# Nanobody design against a bacterial acetyltransferase

The target is a bacterial acetyltransferase, or possibly one domain of it. Enzymes of this class move acetyl groups onto their substrates. The binder is a nanobody, and each chain is numbered sequentially from its first residue.

Target: MNEIKKDKDKFYIGENSANPIAEITFISTDDNKLIVNHTYVSDSLRGQGIAMKLVEKVIEYARAENKKIVPACSYVDKVMTNKDEYKDILE

Starting design: QVQLVESGGGLVQAGGSLRLSCAASGFTSSIRNAYWYRQAPGKEREWVAAILYSSNTKEYADSVKGRFTISRDNAKNTVYLQMNSLKPEDTAVYYCYVTADGRYWGQGTQVTVSA

Co-folded model of the target and the binder:
Amino acid sequence: MNEIKKDKDKFYIGENSANPIAEITFISTDDNKLIVNHTYVSDSLRGQGIAMKLVEKVIEYARAENKKIVPACSYVDKVMTNKDEYKDILE
Amino acid sequence: QVQLVESGGGLVQAGGSLRLSCAASGFTSSIRNAYWYRQAPGKEREWVAAILYSSNTKEYADSVKGRFTISRDNAKNTVYLQMNSLKPEDTAVYYCYVTADGRYWGQGTQVTVSA
């Protein structure tokens, strides 16, 4: 079961936030930005599109909170930059 | 034409310091944010630091926190990265990335940290 859970600074899969088997982390700023700085998916979850599902959770959260995403890790940068569907939410 | 020119890279011993500069020219609108990224050979580009111009908020990757400082000089339209206590693991090409009315990358400057 790969339910994505939220903690203050991340979305993650795992029994608890401290020992995730997949996570995407971010920093919330005073000027309504989410600096998304780390994406991790364990080898056991590769091939299931988990990293993209984590990015989608951050996008849903950013839109709900009226925030912009700063793609501060290589995976998020590759996924979101150059896509018209994300222009409204990229910093 | 908008240009970002990085400088200040070079060869330095472990424990040493370097200051990178990113001089911006040709911008017709205000810079919103500036960032430093780096890319080591055979690895993907990774984020290092950010400065948000509206709030002067500064953020750092965990691997450089406490050692690197991002700053800016609005009069010179330049962004800096002060790198202290350098480690061989910091060896990479460093890129400046700036957002304004568009998104702009510099050409990069090589930093090599020897043991």
């Amino acid at each position: 079961m790969n339910e994505i859970k939220k903690d203050k600074d991340k979305f993650y899969i795992g029994e608890n936030s401290a020992n995730p088997i997949a996570e995407i982390t971010f920093i919330s700023t005073d000027d309504n930005k989410l600096i998304v700085n780390h994406t991790y998916v364990s080898d056991s979850l590769r091939g299931q599109g988990i990293a993209m599902k984590l990015v989608e959770k951050v996008i849903e959260y950013a839109r709900a909170e009226n925030k912009k995403i700063v793609p501060a890790c290589s995976y998020v940068d590759k996924v979101m930059t150059n896509k018209d569907e994300y222009k409204d939410i990229l910093e | 034409q908008v240009q970002l020119v990085e400088s200040g890279g070079g060869l330095v011993q472990a424990g040493g310091s370097l200051r990178l500069s990113c001089a911006a020219s040709g911008f017709t609108s205000s810079i919103r944010n500036a960032y430093w990224y780096r890319q080591a050979p055979g690895k993907e580009r990774e984020w290092v630091a950010a400065i948000l111009y509206s709030s002067n908020t500064k953020e750092y990757a965990d691997s450089v926190k406490g050692r690197f400082t991002i700053s800016r000089d609005n009069a010179k339209n330049t962004v800096y990265l002060q790198m202290n206590s350098l480690k061989p693991e910091d060896t990479a090409v460093y890129y400046c990335y700036v957002t304004a009315d568009g998104r702009y990358w510099g050409q990069g400057t090589q930093v090599t940290v020897s043991a």

The starting design sat over a mixed patch. At its middle were target strand residues Ile35 and Val70, with Ala72 close by. Charged and polar groups lay around them: Asp31, Asp77, Glu91 and Ser74. From CDR1, Arg32 formed a salt bridge with target Glu91, Asn33 hydrogen-bonded to the same residue, and Tyr35 lay against target Val70. From CDR2, Leu52 met target Thr29, Ser54 hydrogen-bonded to target Asp31, and Glu59 rested on target Ile35. Framework Trp47 covered target Ile35, Asn37 and Ala72.

Both the structures and the outcomes below are computed, and no experiment has tested them. Each variant is compared with the parent, the best design up to that point.

## Leu52 to Lys, Ser54 to Asn and Thr99 to Lys

In the parent, CDR2 residue Leu52 packed against target Thr29 and Ser54 hydrogen-bonded to target Asp31. Thr99 in CDR3 made only slight contact with target Glu91. The calculation disfavored this triple variant, and the starting design stayed the parent. No reliable placement emerged, so the new contacts are unknown. Lys52 gives up much of the nonpolar character of Leu, which may have hurt, but the three effects cannot be separated.

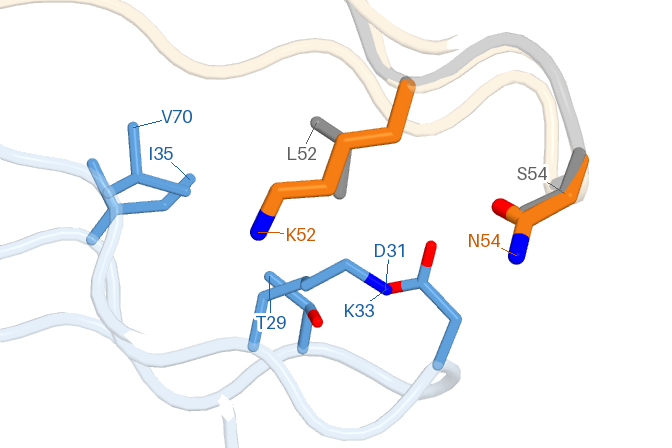
Close-up of Leu52 to Lys and Ser54 to Asn, laid onto the parent's pose, with target Thr29, Asp31, Lys33, Ile35 and Val70; old side chains are gray, new ones orange and target residues blue. Here and below, any dashes link polar atoms that lie close in one sampled model; the text goes by what most predictions agree on, which may be fewer bonds.

## Tyr35 to Glu and Leu52 to Val

Tyr35, in CDR1, lay against target Val70, while Leu52 packed on target Thr29. Together these substitutions brought a predicted loss, leaving the parent unchanged. The model gave no dependable pose. A likely contributor is the negative charge of Glu35 in a patch that already holds target Asp77 and Glu91, though the shorter Val52 may also have mattered.

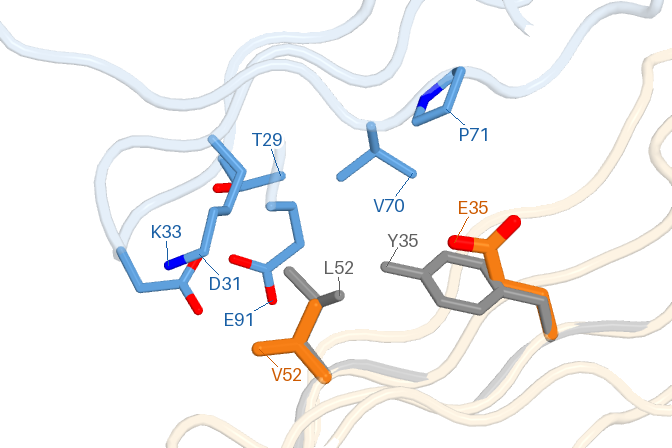
Close-up of Leu52 to Val and Tyr35 to Glu, laid onto the parent's pose, with target Thr29, Asp31, Lys33, Val70, Pro71 and Glu91.

## Glu59 to Asn

Glu59, at the end of CDR2, packed against target Ile35. Replacing it with Asn is expected to hurt, so the parent was kept. Where Asn59 would sit could not be read with confidence. Asn is shorter as well as uncharged, and may cover Ile35 less well.

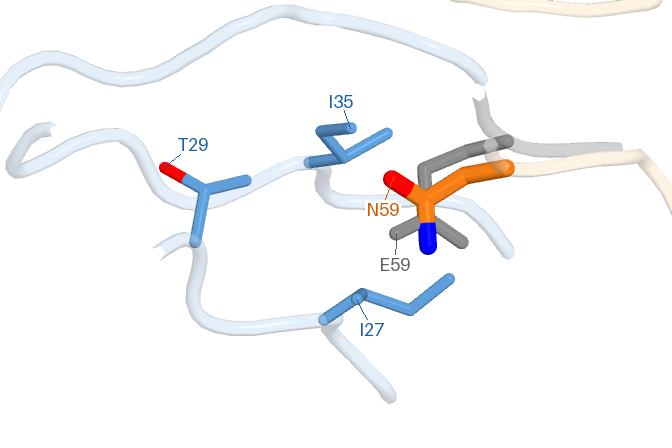
Close-up of Glu59 to Asn, with target Ile27, Thr29 and Ile35.

## Asn33 to Ile

Asn33, in CDR1, both hydrogen-bonded to target Glu91 and packed on it. The Ile variant was disfavored by the calculation and was not carried forward. Its binding pose remained uncertain. The side chain of Ile cannot hydrogen-bond, so it probably suits a position beside a charged Glu poorly.

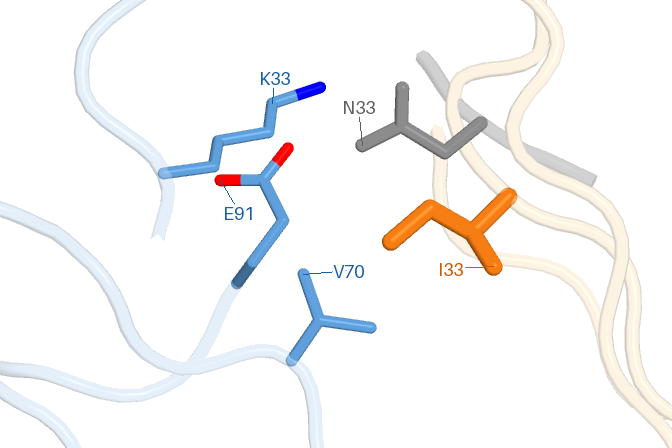
Close-up of Asn33 to Ile, with target Lys33, Val70 and Glu91.

## Ser55 to Gly

Ser55, in CDR2, just grazed target Asp31. Removing its side chain was close to neutral in the calculation, and the parent stayed in place. Gly55 grazed target Asp30 instead. Elsewhere, binder Asn33 gained a hydrogen bond to target Asp31, and binder Arg103 packed on target Glu91. The small effect is plausible because Ser55 had contributed little contact to begin with.

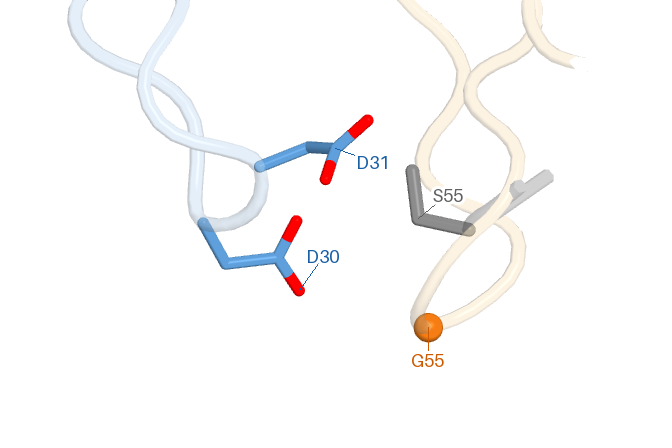
Close-up of Ser55 to Gly, with target Asp30 and Asp31.

## Arg103 to Ser

Arg103, in CDR3, lightly touched target Leu90 and Glu91. With Ser in its place there was a predicted loss, and the parent held. The modelled complex was too uncertain to show what Ser103 touched. Losing a positive charge near target Glu91 is a reasonable explanation, even though the parent's contact there was light.

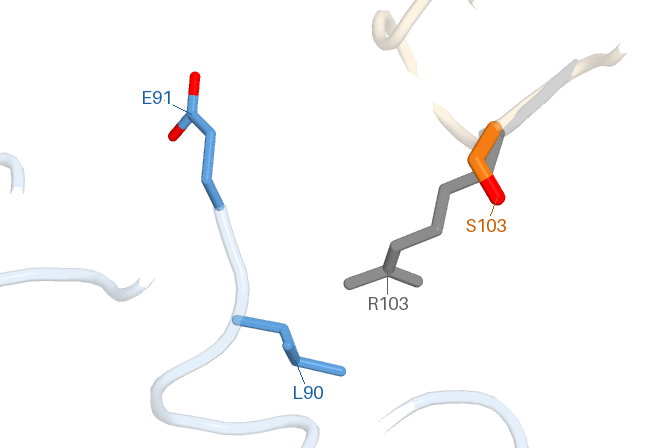
Close-up of Arg103 to Ser, laid onto the parent's pose, with target Leu90 and Glu91.

## Arg103 to Tyr

This variant changed the same CDR3 residue, again starting from Arg103 and its light touch on target Leu90 and Glu91. Tyr is expected to hurt here, and the starting design remained the parent. Again, no trustworthy pose was available. Tyr is large but lacks the positive charge of Arg, so bulk alone may not be enough at this position.

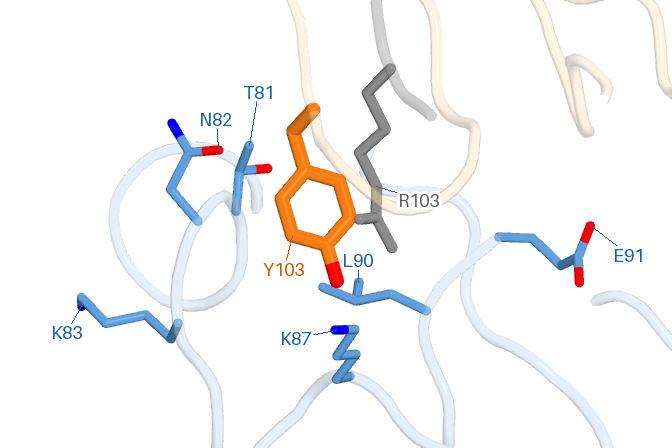
Close-up of Arg103 to Tyr, with target Thr81, Asn82, Lys83, Lys87, Leu90 and Glu91.

## Tyr35 to Lys

Tyr35 still packed on target Val70 in the parent. Exchanging it for Lys was favored by the calculation, and this variant became the new parent. The side chain of Lys35 hydrogen-bonded to the backbone of target Pro71. The whole pose shifted: binder Leu52 now reached target Val70, while the hydrogen bond from binder Asn33 to target Glu91 disappeared. The polar contact and the movement of Leu52 may both have helped, and the shift makes their shares hard to judge.

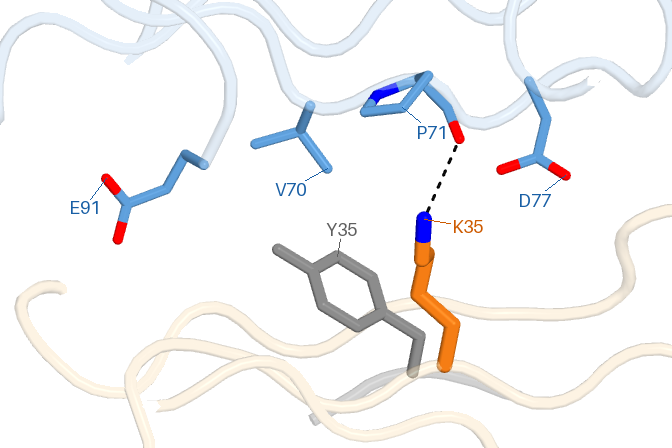
Close-up of Tyr35 to Lys, with target Val70, Pro71, Asp77 and Glu91.

## Thr57 to Ala

Thr57, in CDR2, packed on target Ile35. Trimming it to Ala produced a predicted loss, so the Lys35 design stayed the parent. The position of Ala57 was not resolved with confidence. Ala is smaller and probably leaves Ile35 less covered.

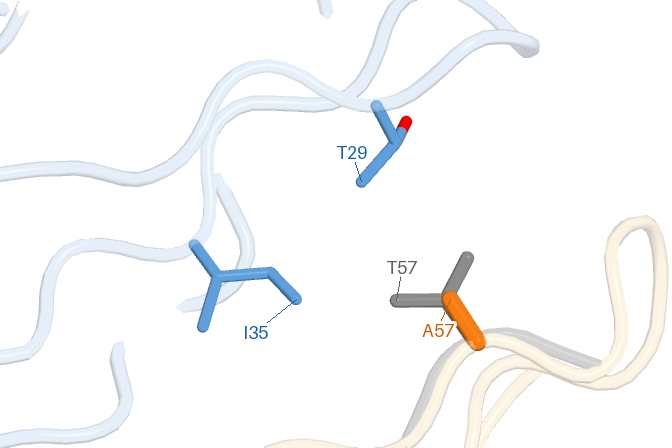
Close-up of Thr57 to Ala, laid onto the parent's pose, with target Thr29 and Ile35.

## Ser55 to Thr

Ser55 was again only at the edge of target Asp31. The calculation saw essentially no difference with Thr, and the parent was retained. Thr55 packed on target Thr29, and binder Trp47 gained contact with target Ser74. The contacts do not explain why these additions brought no predicted benefit.

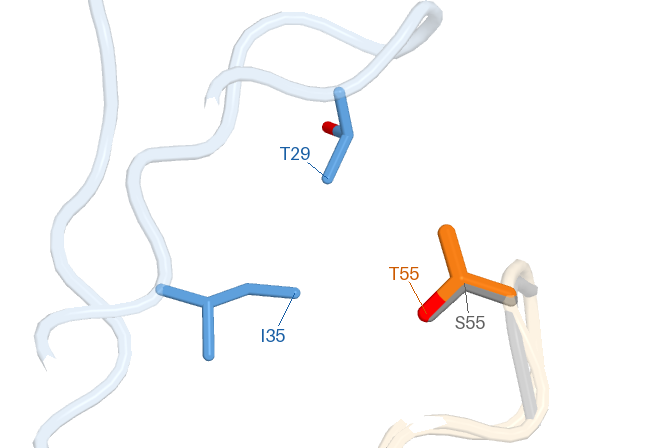
Close-up of Ser55 to Thr, with the old binder laid onto the new pose and target Thr29 and Ile35 drawn.

## Leu52 to Arg, Tyr97 to Gln and Arg103 to Trp

In this parent, Leu52 packed on target Lys33, Ile35 and Val70. Tyr97, in CDR3, brushed target Asp77 and Thr81, and the side chain of Arg103 hydrogen-bonded to the backbone of target Leu90. The combined variant was strongly disfavored, and the parent did not change. No firm pose was found. Placing a charged Arg where Leu had met nonpolar Ile35 and Val70 is one plausible cause, but the triple change cannot assign the blame.

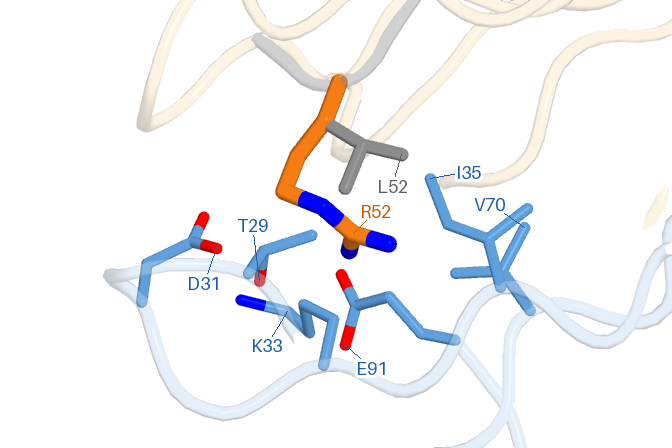
Close-up of Leu52 to Arg, laid onto the parent's pose, with target Thr29, Asp31, Lys33, Ile35, Val70 and Glu91.

## Leu52 to Tyr

Here Leu52, packed on target Lys33, Ile35 and Val70, was replaced on its own. The predicted loss was large, and the Lys35 design remained the parent. Tyr52 could not be placed reliably, so the contacts do not show the cause. The larger side chain may simply have fitted poorly in this setting.

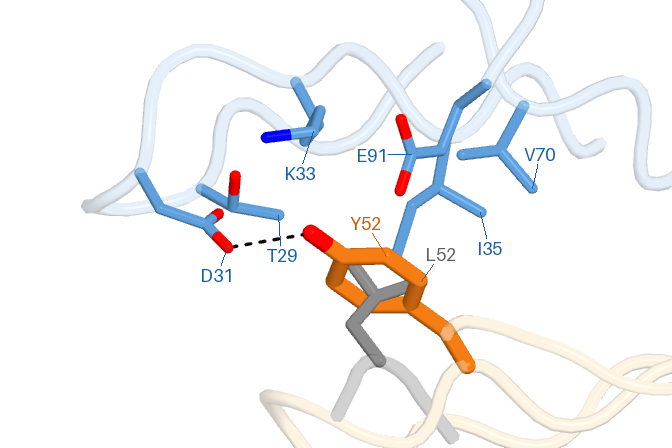
Close-up of Leu52 to Tyr, with target Thr29, Asp31, Lys33, Ile35, Val70 and Glu91.

## Lys58 to Thr and Thr99 to Ser

Lys58, in CDR2, had no steady contact with the target, and Thr99 only skimmed target Glu91. This pair came out level with the parent, which was kept. Thr58 also lacked steady contact, and Ser99 still skimmed Glu91. Binder Arg32 no longer packed on target Glu91, and binder Ser54 lost its hydrogen bond to target Asp31. The near-neutral result fits two positions that contributed little contact themselves.

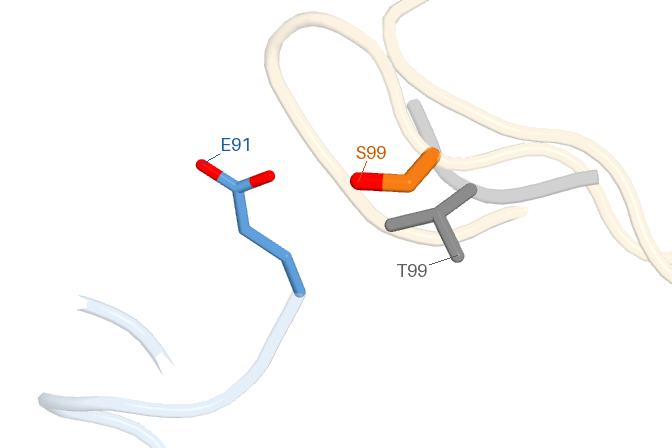
Close-up of Thr99 to Ser, with target Glu91.

## Ala50 to Val and Leu52 to Tyr

Ala50, in CDR2, had no steady target contact, while Leu52 packed on target Lys33, Ile35 and Val70. This pair was a predicted gain and became the new parent. Val50 packed on target Ala72. Tyr52 hydrogen-bonded to target Asp31 and also packed on Lys33, Ile35, Val70 and Glu91. Binder Trp47 added contact with target Ser74. Since Tyr52 alone had been strongly disfavored, Val50 apparently changed its setting, perhaps through added nonpolar contact. Val50 was not tried alone.

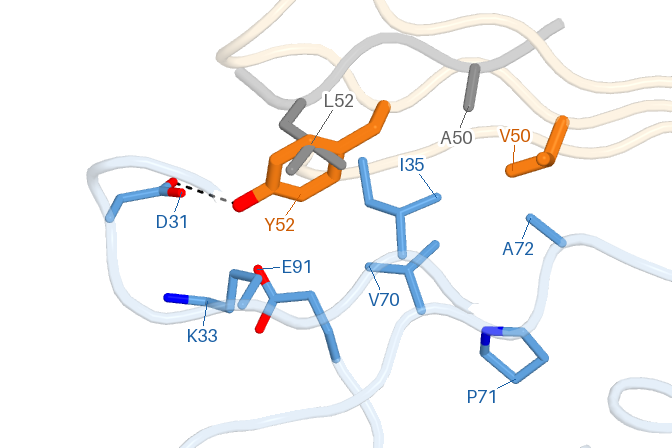
Close-up of Leu52 to Tyr and Ala50 to Val, with target Asp31, Lys33, Ile35, Val70, Pro71, Ala72 and Glu91.

## Lys35 to Phe

The side chain of Lys35 now hydrogen-bonded to the backbone of target Pro71 and to target Thr81, and formed a salt bridge with target Asp77. Phe alone was heavily disfavored by the calculation, so the Val50, Tyr52 design stayed the parent. The model offered no secure pose. Phe cannot replace the salt bridge or the hydrogen bonds, which probably mattered in this context.

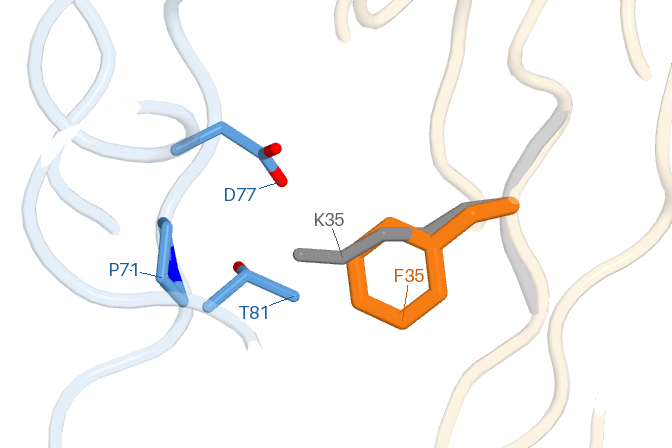
Close-up of Lys35 to Phe, laid onto the parent's pose, with target Pro71, Asp77 and Thr81.

## Lys35 to Phe, Tyr52 to Leu and Thr57 to Arg

Lys35 held its polar contacts with target Pro71, Asp77 and Thr81. Tyr52 spanned target Asp31, Lys33, Ile35, Val70 and Glu91, and Thr57 packed on target Ile35. Making all three substitutions was a large predicted gain, and the variant became the parent.

The pose shifted. Phe35 packed on target Val70 and Ala72, Leu52 on target Ile35, and Arg57 lightly touched target residues from Ile27 to Thr29 as well as Ile35. The backbone of binder Arg45 hydrogen-bonded to target Ser74, Trp47 packed on Asn37, and Ser54 hydrogen-bonded to Lys33. Contacts from binder Arg32 and Asn33 to target Glu91 were lost, as was the hydrogen bond from Tyr37 to Asp77. Phe35 may have benefited from its nonpolar neighbors, but it had failed to help alone. Which partner made the difference is unresolved.

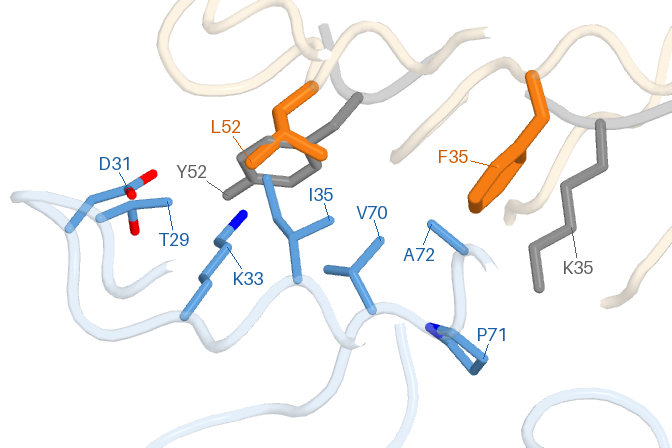
Close-up of Tyr52 to Leu and Lys35 to Phe, with target Thr29, Asp31, Lys33, Ile35, Val70, Pro71 and Ala72.

## The final design

The last variant was the overall best, with a large predicted gain over the starting design and a confidently modelled interface. It differs from the start by Phe35, Val50 and Arg57; position 52 is Leu once more.

Final design: QVQLVESGGGLVQAGGSLRLSCAASGFTSSIRNAFWYRQAPGKEREWVAVILYSSNRKEYADSVKGRFTISRDNAKNTVYLQMNSLKPEDTAVYYCYVTADGRYWGQGTQVTVSA

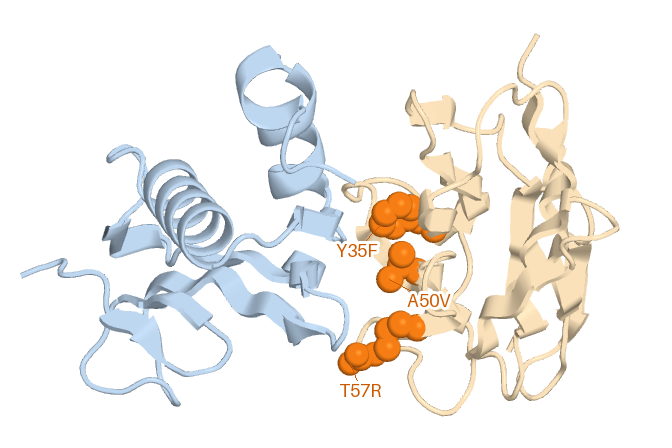
The whole final complex, with the target in pale blue, the binder in pale orange and the side chains that differ from the start as orange spheres.

## What this target wants from a binder

The predictions favor a nonpolar center with polar and charged contacts around it. In the final design, binder Phe35 covers target Val70 and Ala72, Leu52 meets Ile35, and Trp47 spans Asn37 and Ala72.

Position 35 depends on its surroundings. Lys was favored over Tyr in the early pose, and Phe was favored only alongside Leu52 and Arg57. Glu is best avoided on present evidence, though it was tried only with a second change.

At position 52, Leu is the safest choice. Tyr was favored only together with Val50, and Lys and Arg appeared only in disfavored combinations. Val50 itself remains promising but was never isolated.

Around the rim, the predictions favor keeping Arg103: Ser and Tyr were each disfavored there. In the final design it forms a salt bridge with target Asp77 and hydrogen-bonds to the backbone of Glu91. Glu59 is preferable to Asn, and Asn33 to Ile. Position 57 should not be trimmed to Ala, while Arg is acceptable at least in the final combination. Ser54 hydrogen-bonds to target Asp31 and Lys33, but its own contribution was not isolated.

Ser55 tolerated both Gly and Thr, so it offers little predicted leverage. The broader caution is to judge substitutions in context, because Tyr52 and Phe35 each looked poor alone yet appeared in favored combinations.